User: A glutamate on a target loop, facing two binder arginines, marks this site on large ribosomal subunit protein bL21 from Endomicrobium trichonymphae.

The target is: MYAIIKTGGKQYKVEKGVSLVVEKLKGVEAGQEVILREVLLLADGEKLTVGKPIIESARVVAKVVSQKRGPKVLVFKRKPKKGYKKLQGHRQYVTELEITGINT

The starting minibinder is: GMEEDVERAMREMKSWDEVMAIMHRMVEEYSSPRAIRRAADRIINWMIKNGIDVVVAGEENLLNQ

A model of the two together, with the target as the first chain:
């Protein structure tokens, strides 16, 4: 069983028991429960539910592990020869979550 | 058929919104839940492997932006 969720402008494949690092969620602290309501797709056994764009009845439950500023990420300002990732100095605030349940 | 839809999605799709449209079409047009689920998994796993718009949980960073 897994879900696709949207948070912070990004889509994530999640399963119960995995950790997830997302853009900072405001108003929560380590140890608190959060409910992720933008569930885009749910795969449960052979049943596939596709949102329009969200599945209104679905929720992903997570526990906040930490609120922190992420490490400095180098993002390239010009096209690199390897053709991926721009390099410039950037640190973003992130929330680490543990997925505790996927509920309908 | 469904195999052609999967191959087209993997060849041409660059975003979750485009893939969602294919997913809706598969759910409406085909009758085997098992086959639809396998097709969806193939597309999503391909997106993750190629860094296309979906991040798998369990990674410690926000790569694939």
């Amino acid at each position: 069983m897994y879900a696709i969720i949207k948070t912070g402008g990004k889509q994530y494949k999640v399963e119960k028991g995995v950790s997830l690092v997302v853009e900072k969620l405001k108003g929560v602290e380590a140890g608190q429960e959060v409910i992720l309501r933008e569930v885009l797709l749910l795969a449960d056994g052979e049943k596939l539910t596709v949102g329009k764009p969200i599945i209104e009845s679905a929720r992903v439950v997570a526990k906040v592990v930490s609120q922190k500023r992420g490490p400095k990420v180098l993002v390239f300002k010009r096209k690199p020869k390897k053709g991926y990732k721009k390099l410039q100095g950037h640190r973003q605030y992130v929330t680490e979550l543990e997925i505790t349940g996927i509920n309908t | 058929g469904m195999e052609e839809d999967v191959e087209r999605a993997m060849r041409e799709m660059k975003s979750w919104d485009e893939v969602m449209a294919i997913m809706h079409r598969m759910v409406e047009e085909y009758s085997s839940p098992r086959a639809i689920r396998r097709a969806a998994d193939r597309i999503i796993n391909w997106m993750i492997k190629n860094g296309i718009d979906v991040v798998v949980a369990g990674e410690e960073n926000l790569l694939n932006q």

How do they meet?

Reply: All structures and binding effects here are computed, and none is measured. That glutamate is target Glu46. The binder's second and third helices cover a hydrophobic patch including target Ile4, Leu40, Leu41 and Val50, while its tail pairs with target strands. Each candidate alters the best binder so far, the reference.

User: What do the replacements p.Trp16Phe and p.Met20Gln do?

Reply: The modelled interaction gets stronger, and this becomes the reference. In the second helix, the smaller Phe16 keeps tryptophan's contacts with target Ile4 and Leu40 but loses Gln11 and Leu41. Met20 only packs, whereas Gln20 hydrogen-bonds to the target backbone at Leu40, Gly51 and Pro53. Those bonds plausibly help, though the replacements arrive together.

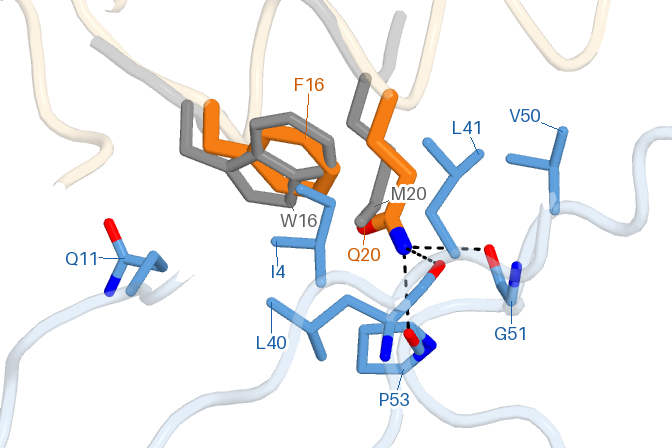
Replacements p.Trp16Phe and p.Met20Gln near target Ile4, Leu40, Gly51 and Pro53, with old side chains gray, new ones orange and target residues blue. In every panel, a dashed line is a polar contact in that particular model; the discussion ignores those that don't recur across predictions.

User: And p.Met23Ile with p.Val55Pro?

Reply: The predicted effect is strongly negative. Ile23, in the second helix, trades target Leu41 for Leu48. In the tail, Pro55 loses valine's backbone hydrogen bonds to target Gln11 and Lys13. Proline has no amide hydrogen to donate, so broken strand pairing is a likely contributor.

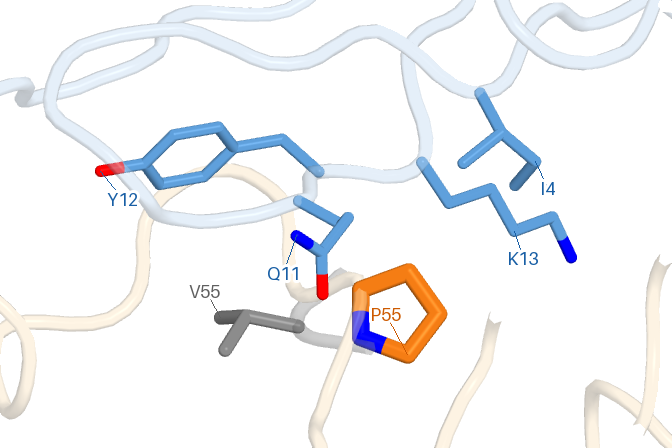
Replacement p.Val55Pro near target Gln11, Tyr12 and Lys13.

User: What about p.Pro33Asp with p.Gly58Asn?

Reply: The pair is predicted to be harmless but no improvement, so the reference stays. Asp33, in the third helix, still touches target Glu46, and Asn58 keeps the tail's backbone bond to target Ser19. Binder Arg34 loses its salt bridge to Glu46 without evident cost.

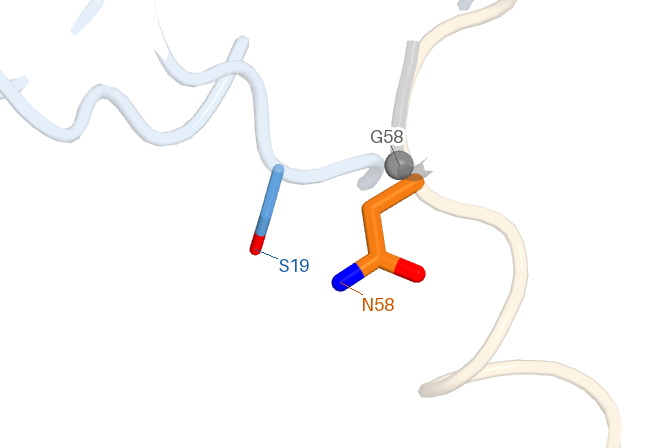
Replacement p.Gly58Asn beside target Ser19.

User: How do p.Arg37His and p.Ile44Tyr fare?

Reply: They are predicted to be very harmful, with no reliable placement of the binder. In the reference's third helix, Arg37 reaches the backbone of target Gly45 and Ile44 rests against target Leu41. Histidine may be too short or tyrosine too bulky, but their effects cannot be separated.

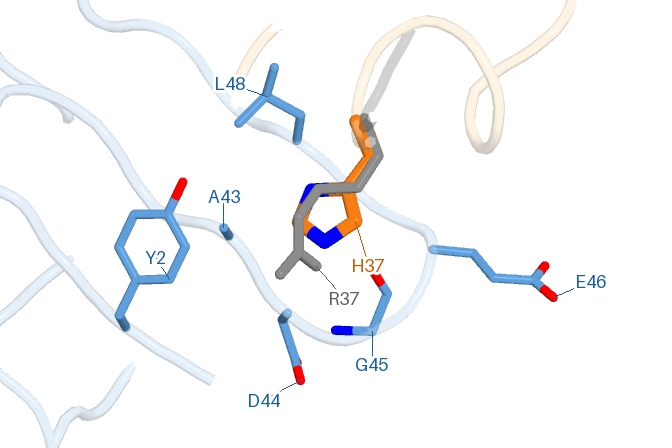
Replacement p.Arg37His near target Ala43, Gly45 and Glu46.

User: What happens with p.Gln20Lys and p.Asp53Ser?

Reply: The modelled interaction gets much weaker, and the binder's position is uncertain. Lysine cannot both donate and accept hydrogen bonds as Gln20 can, and may bring a charge into hydrophobic surroundings. The tail's Asp53 only grazes target Gln11, yet its replacement could also contribute.

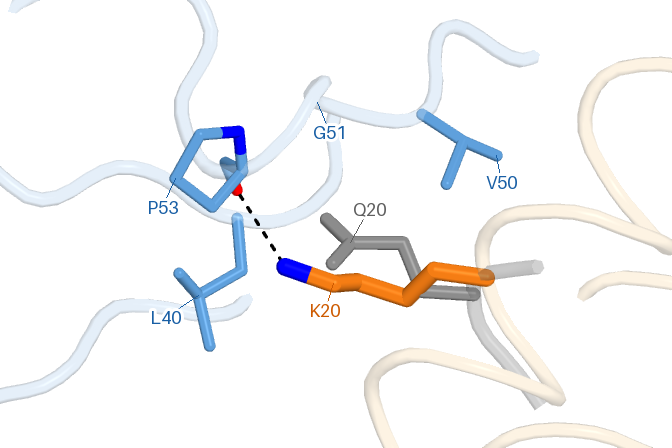
Replacement p.Gln20Lys near target Leu40, Val50, Gly51 and Pro53.

User: And p.Gln20Met with p.Ala57Gly?

Reply: The predicted effect is negative. Met20 loses glutamine's hydrogen bonds and only brushes target Leu40 and Val50. Gly57 preserves the tail's backbone bond to target Lys13 but lacks the methyl group that meets target Val14 and Leu20. Either loss could matter.

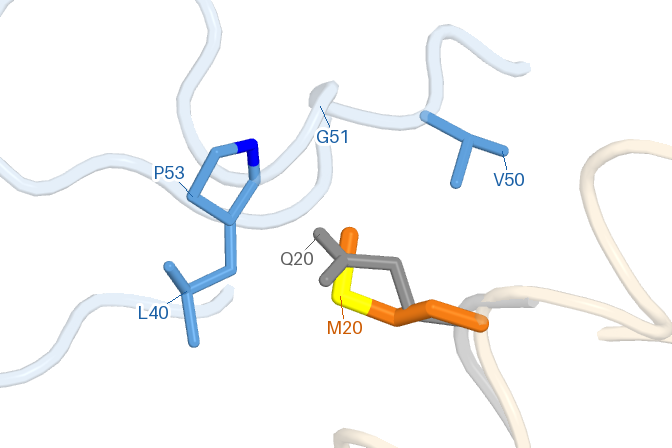
Replacement p.Gln20Met near target Leu40, Val50, Gly51 and Pro53.

User: What of p.Gln20Thr with p.Glu60Met?

Reply: This candidate is predicted to be harmful. Threonine is polar but probably too short to reach the target backbone, and touches only Val50. In the tail, Met60 still contacts target Val21 but loses glutamate's hydrogen bond there, along with packing against target Tyr12 and Leu20.

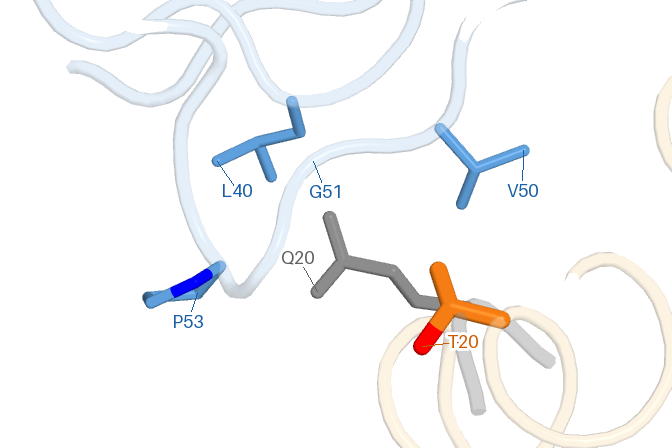
Replacement p.Gln20Thr near target Leu40, Val50, Gly51 and Pro53.

User: What does p.Gln20Phe do alone?

Reply: The modelled interaction gets weaker. The ring lies against target Leu40, Val50, Gly51 and Pro53 but forms none of glutamine's hydrogen bonds. This single replacement suggests that hydrophobic bulk cannot make up for leaving those backbone groups unpaired.

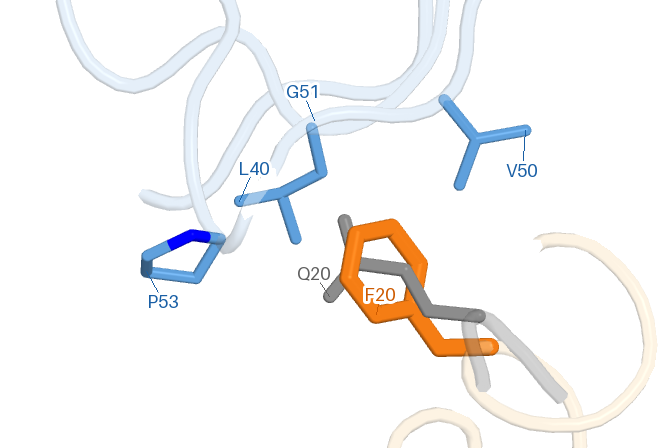
Replacement p.Gln20Phe near target Leu40, Val50, Gly51 and Pro53.

User: And p.Val27Ala?

Reply: The predicted effect is neutral, and the reference stays. Val27, in the second helix, only skims target Leu48 and Val50, and alanine makes no lasting contact. There is apparently little to lose here.

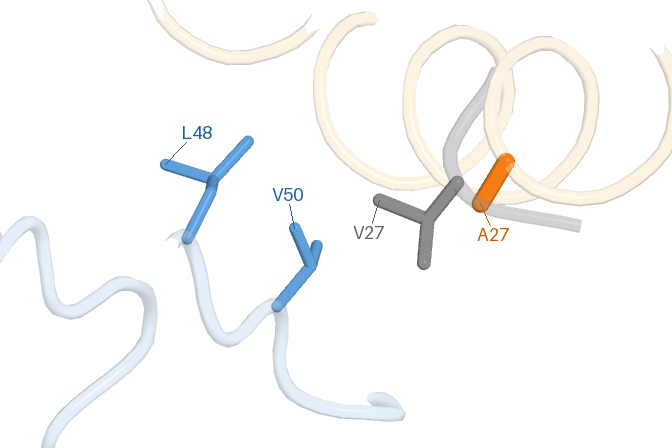
Replacement p.Val27Ala near target Leu48 and Val50.

User: How does p.Ile44Arg fare?

Reply: It is predicted to be severely harmful, and no dependable binding arrangement emerges. Isoleucine sits against target Leu41, where a long, charged side chain probably fits poorly. Together with the tyrosine candidate, this suggests a need for something compact and nonpolar.

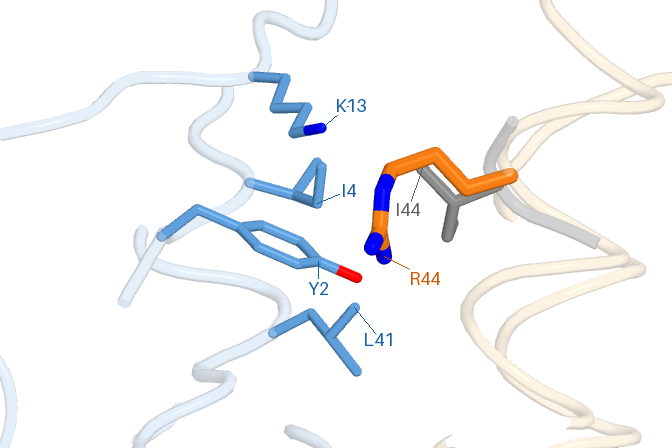
Replacement p.Ile44Arg, laid onto the reference's pose, near target Tyr2, Ile4, Lys13 and Leu41.

User: What about p.Met23Arg with p.Val55Thr?

Reply: The predicted effect is strongly negative. Both keep their predecessors' contacts: Arg23 with target Leu41 and Val50, and Thr55 with target Gln11, Tyr12 and Lys13. However, binder Gln20 loses its bonds to target Gly51 and Pro53. Added polarity on hydrophobic surfaces may be responsible, at either position.

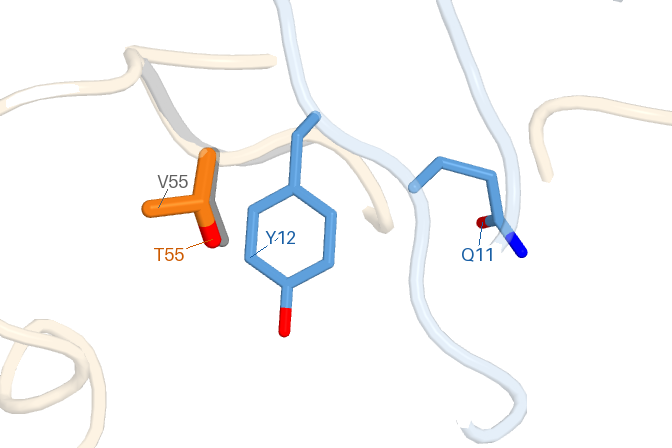
Replacement p.Val55Thr beside target Gln11 and Tyr12.

User: And p.His24Arg with p.Val55Ile?

Reply: The pair is predicted to be helpful and becomes the reference. Arg24, in the second helix, retains histidine's packing on target Val50 and Lys52 and its bond to the Gly51 backbone. Ile55 preserves the strand pairing and also reaches target Lys10. Its larger, still strand-friendly side chain may help, but neither replacement is isolated.

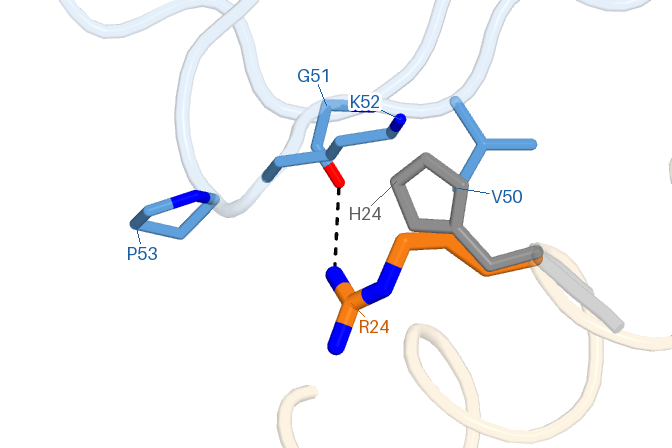
Replacement p.His24Arg near target Val50, Gly51, Lys52 and Pro53.

User: What does p.Pro33Lys do?

Reply: The modelled interaction is essentially unchanged, so it is not kept. Like proline, lysine touches target Glu46, but no salt bridge appears despite the opposite charges.

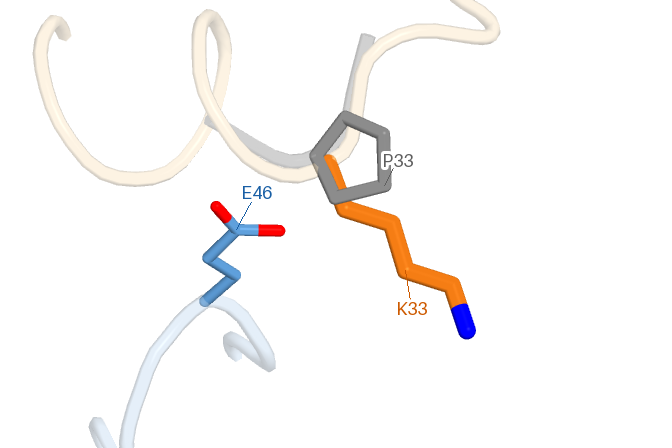
Replacement p.Pro33Lys beside target Glu46.

User: How about p.Gln20Ile with p.Leu63Met?

Reply: The modelled interaction gets weaker. Ile20 contacts target Leu40 and Val50 without glutamine's hydrogen bonds. Near the tail's end, Met63 gives up leucine's packing on target Val21, Val22, Glu23 and Val94. Both losses may count.

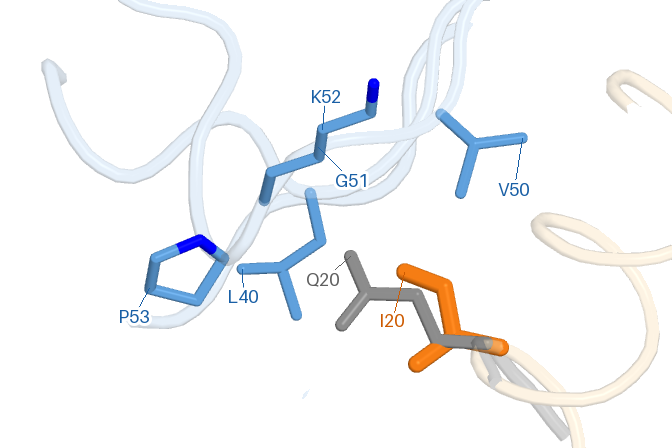
Replacement p.Gln20Ile near target Leu40, Val50, Gly51 and Pro53.

User: And p.Val56Leu?

Reply: The predicted effect is positive, making this the reference. Valine hardly reaches target Lys13, whereas the longer leucine packs against it, probably along the hydrocarbon part of its side chain. Binder Glu60 also regains contacts with target Tyr12, Leu20 and Val21, although other tail contacts lapse.

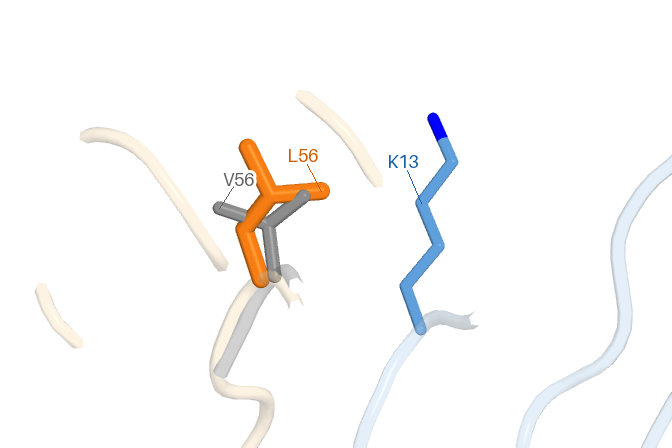
Replacement p.Val56Leu beside target Lys13.

User: What about p.Pro33Glu?

Reply: It is predicted to be harmless, without gain, and is not kept. Glu33 touches target Glu46 as proline does, now bringing like charges together. Since aspartate and lysine also change little, this position seems indifferent to charge.

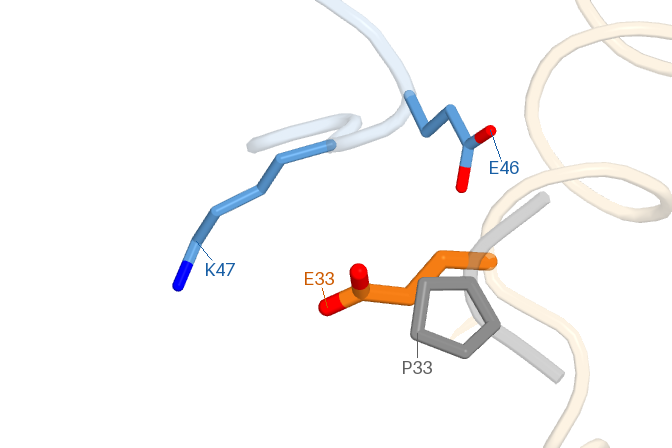
Replacement p.Pro33Glu near target Glu46 and Lys47.

User: Which candidate is best overall?

Reply: The one carrying p.Trp16Phe, p.Met20Gln, p.His24Arg, p.Val55Ile and p.Val56Leu. Its predicted binding is far better than the starting design's, and its interface is confidently modelled.

Its sequence is: GMEEDVERAMREMKSFDEVQAIMRRMVEEYSSPRAIRRAADRIINWMIKNGIDVILAGEENLLNQ

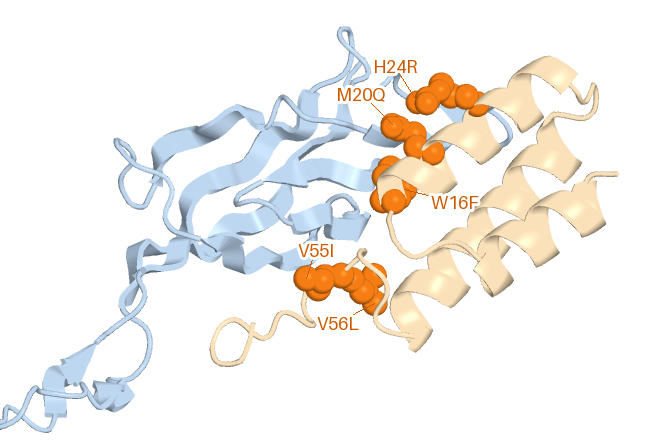
The whole final complex, with the target pale blue, the binder pale orange and side chains that differ from the start as orange spheres.

User: What does this target want from a binder?

Reply: The predictions favor glutamine at binder position 20, bonding to the target backbone at Leu40, Gly51 and Pro53. Around it, they favor nonpolar Phe16, Met23 and Ile44 over the hydrophobic patch, with Arg24 and Arg37 reaching the backbone of target loops. In the tail, they favor intact strand pairing with target Gln11 and Lys13, supported by hydrophobic Ile55, Leu56 and Ala57.

Binder positions 27 and 33 appear tolerant. The predictions argue against replacing Gln20 or putting arginine at 44. From paired replacements, they also caution against tyrosine at 44, histidine at 37, isoleucine or arginine at 23, and proline or threonine at 55.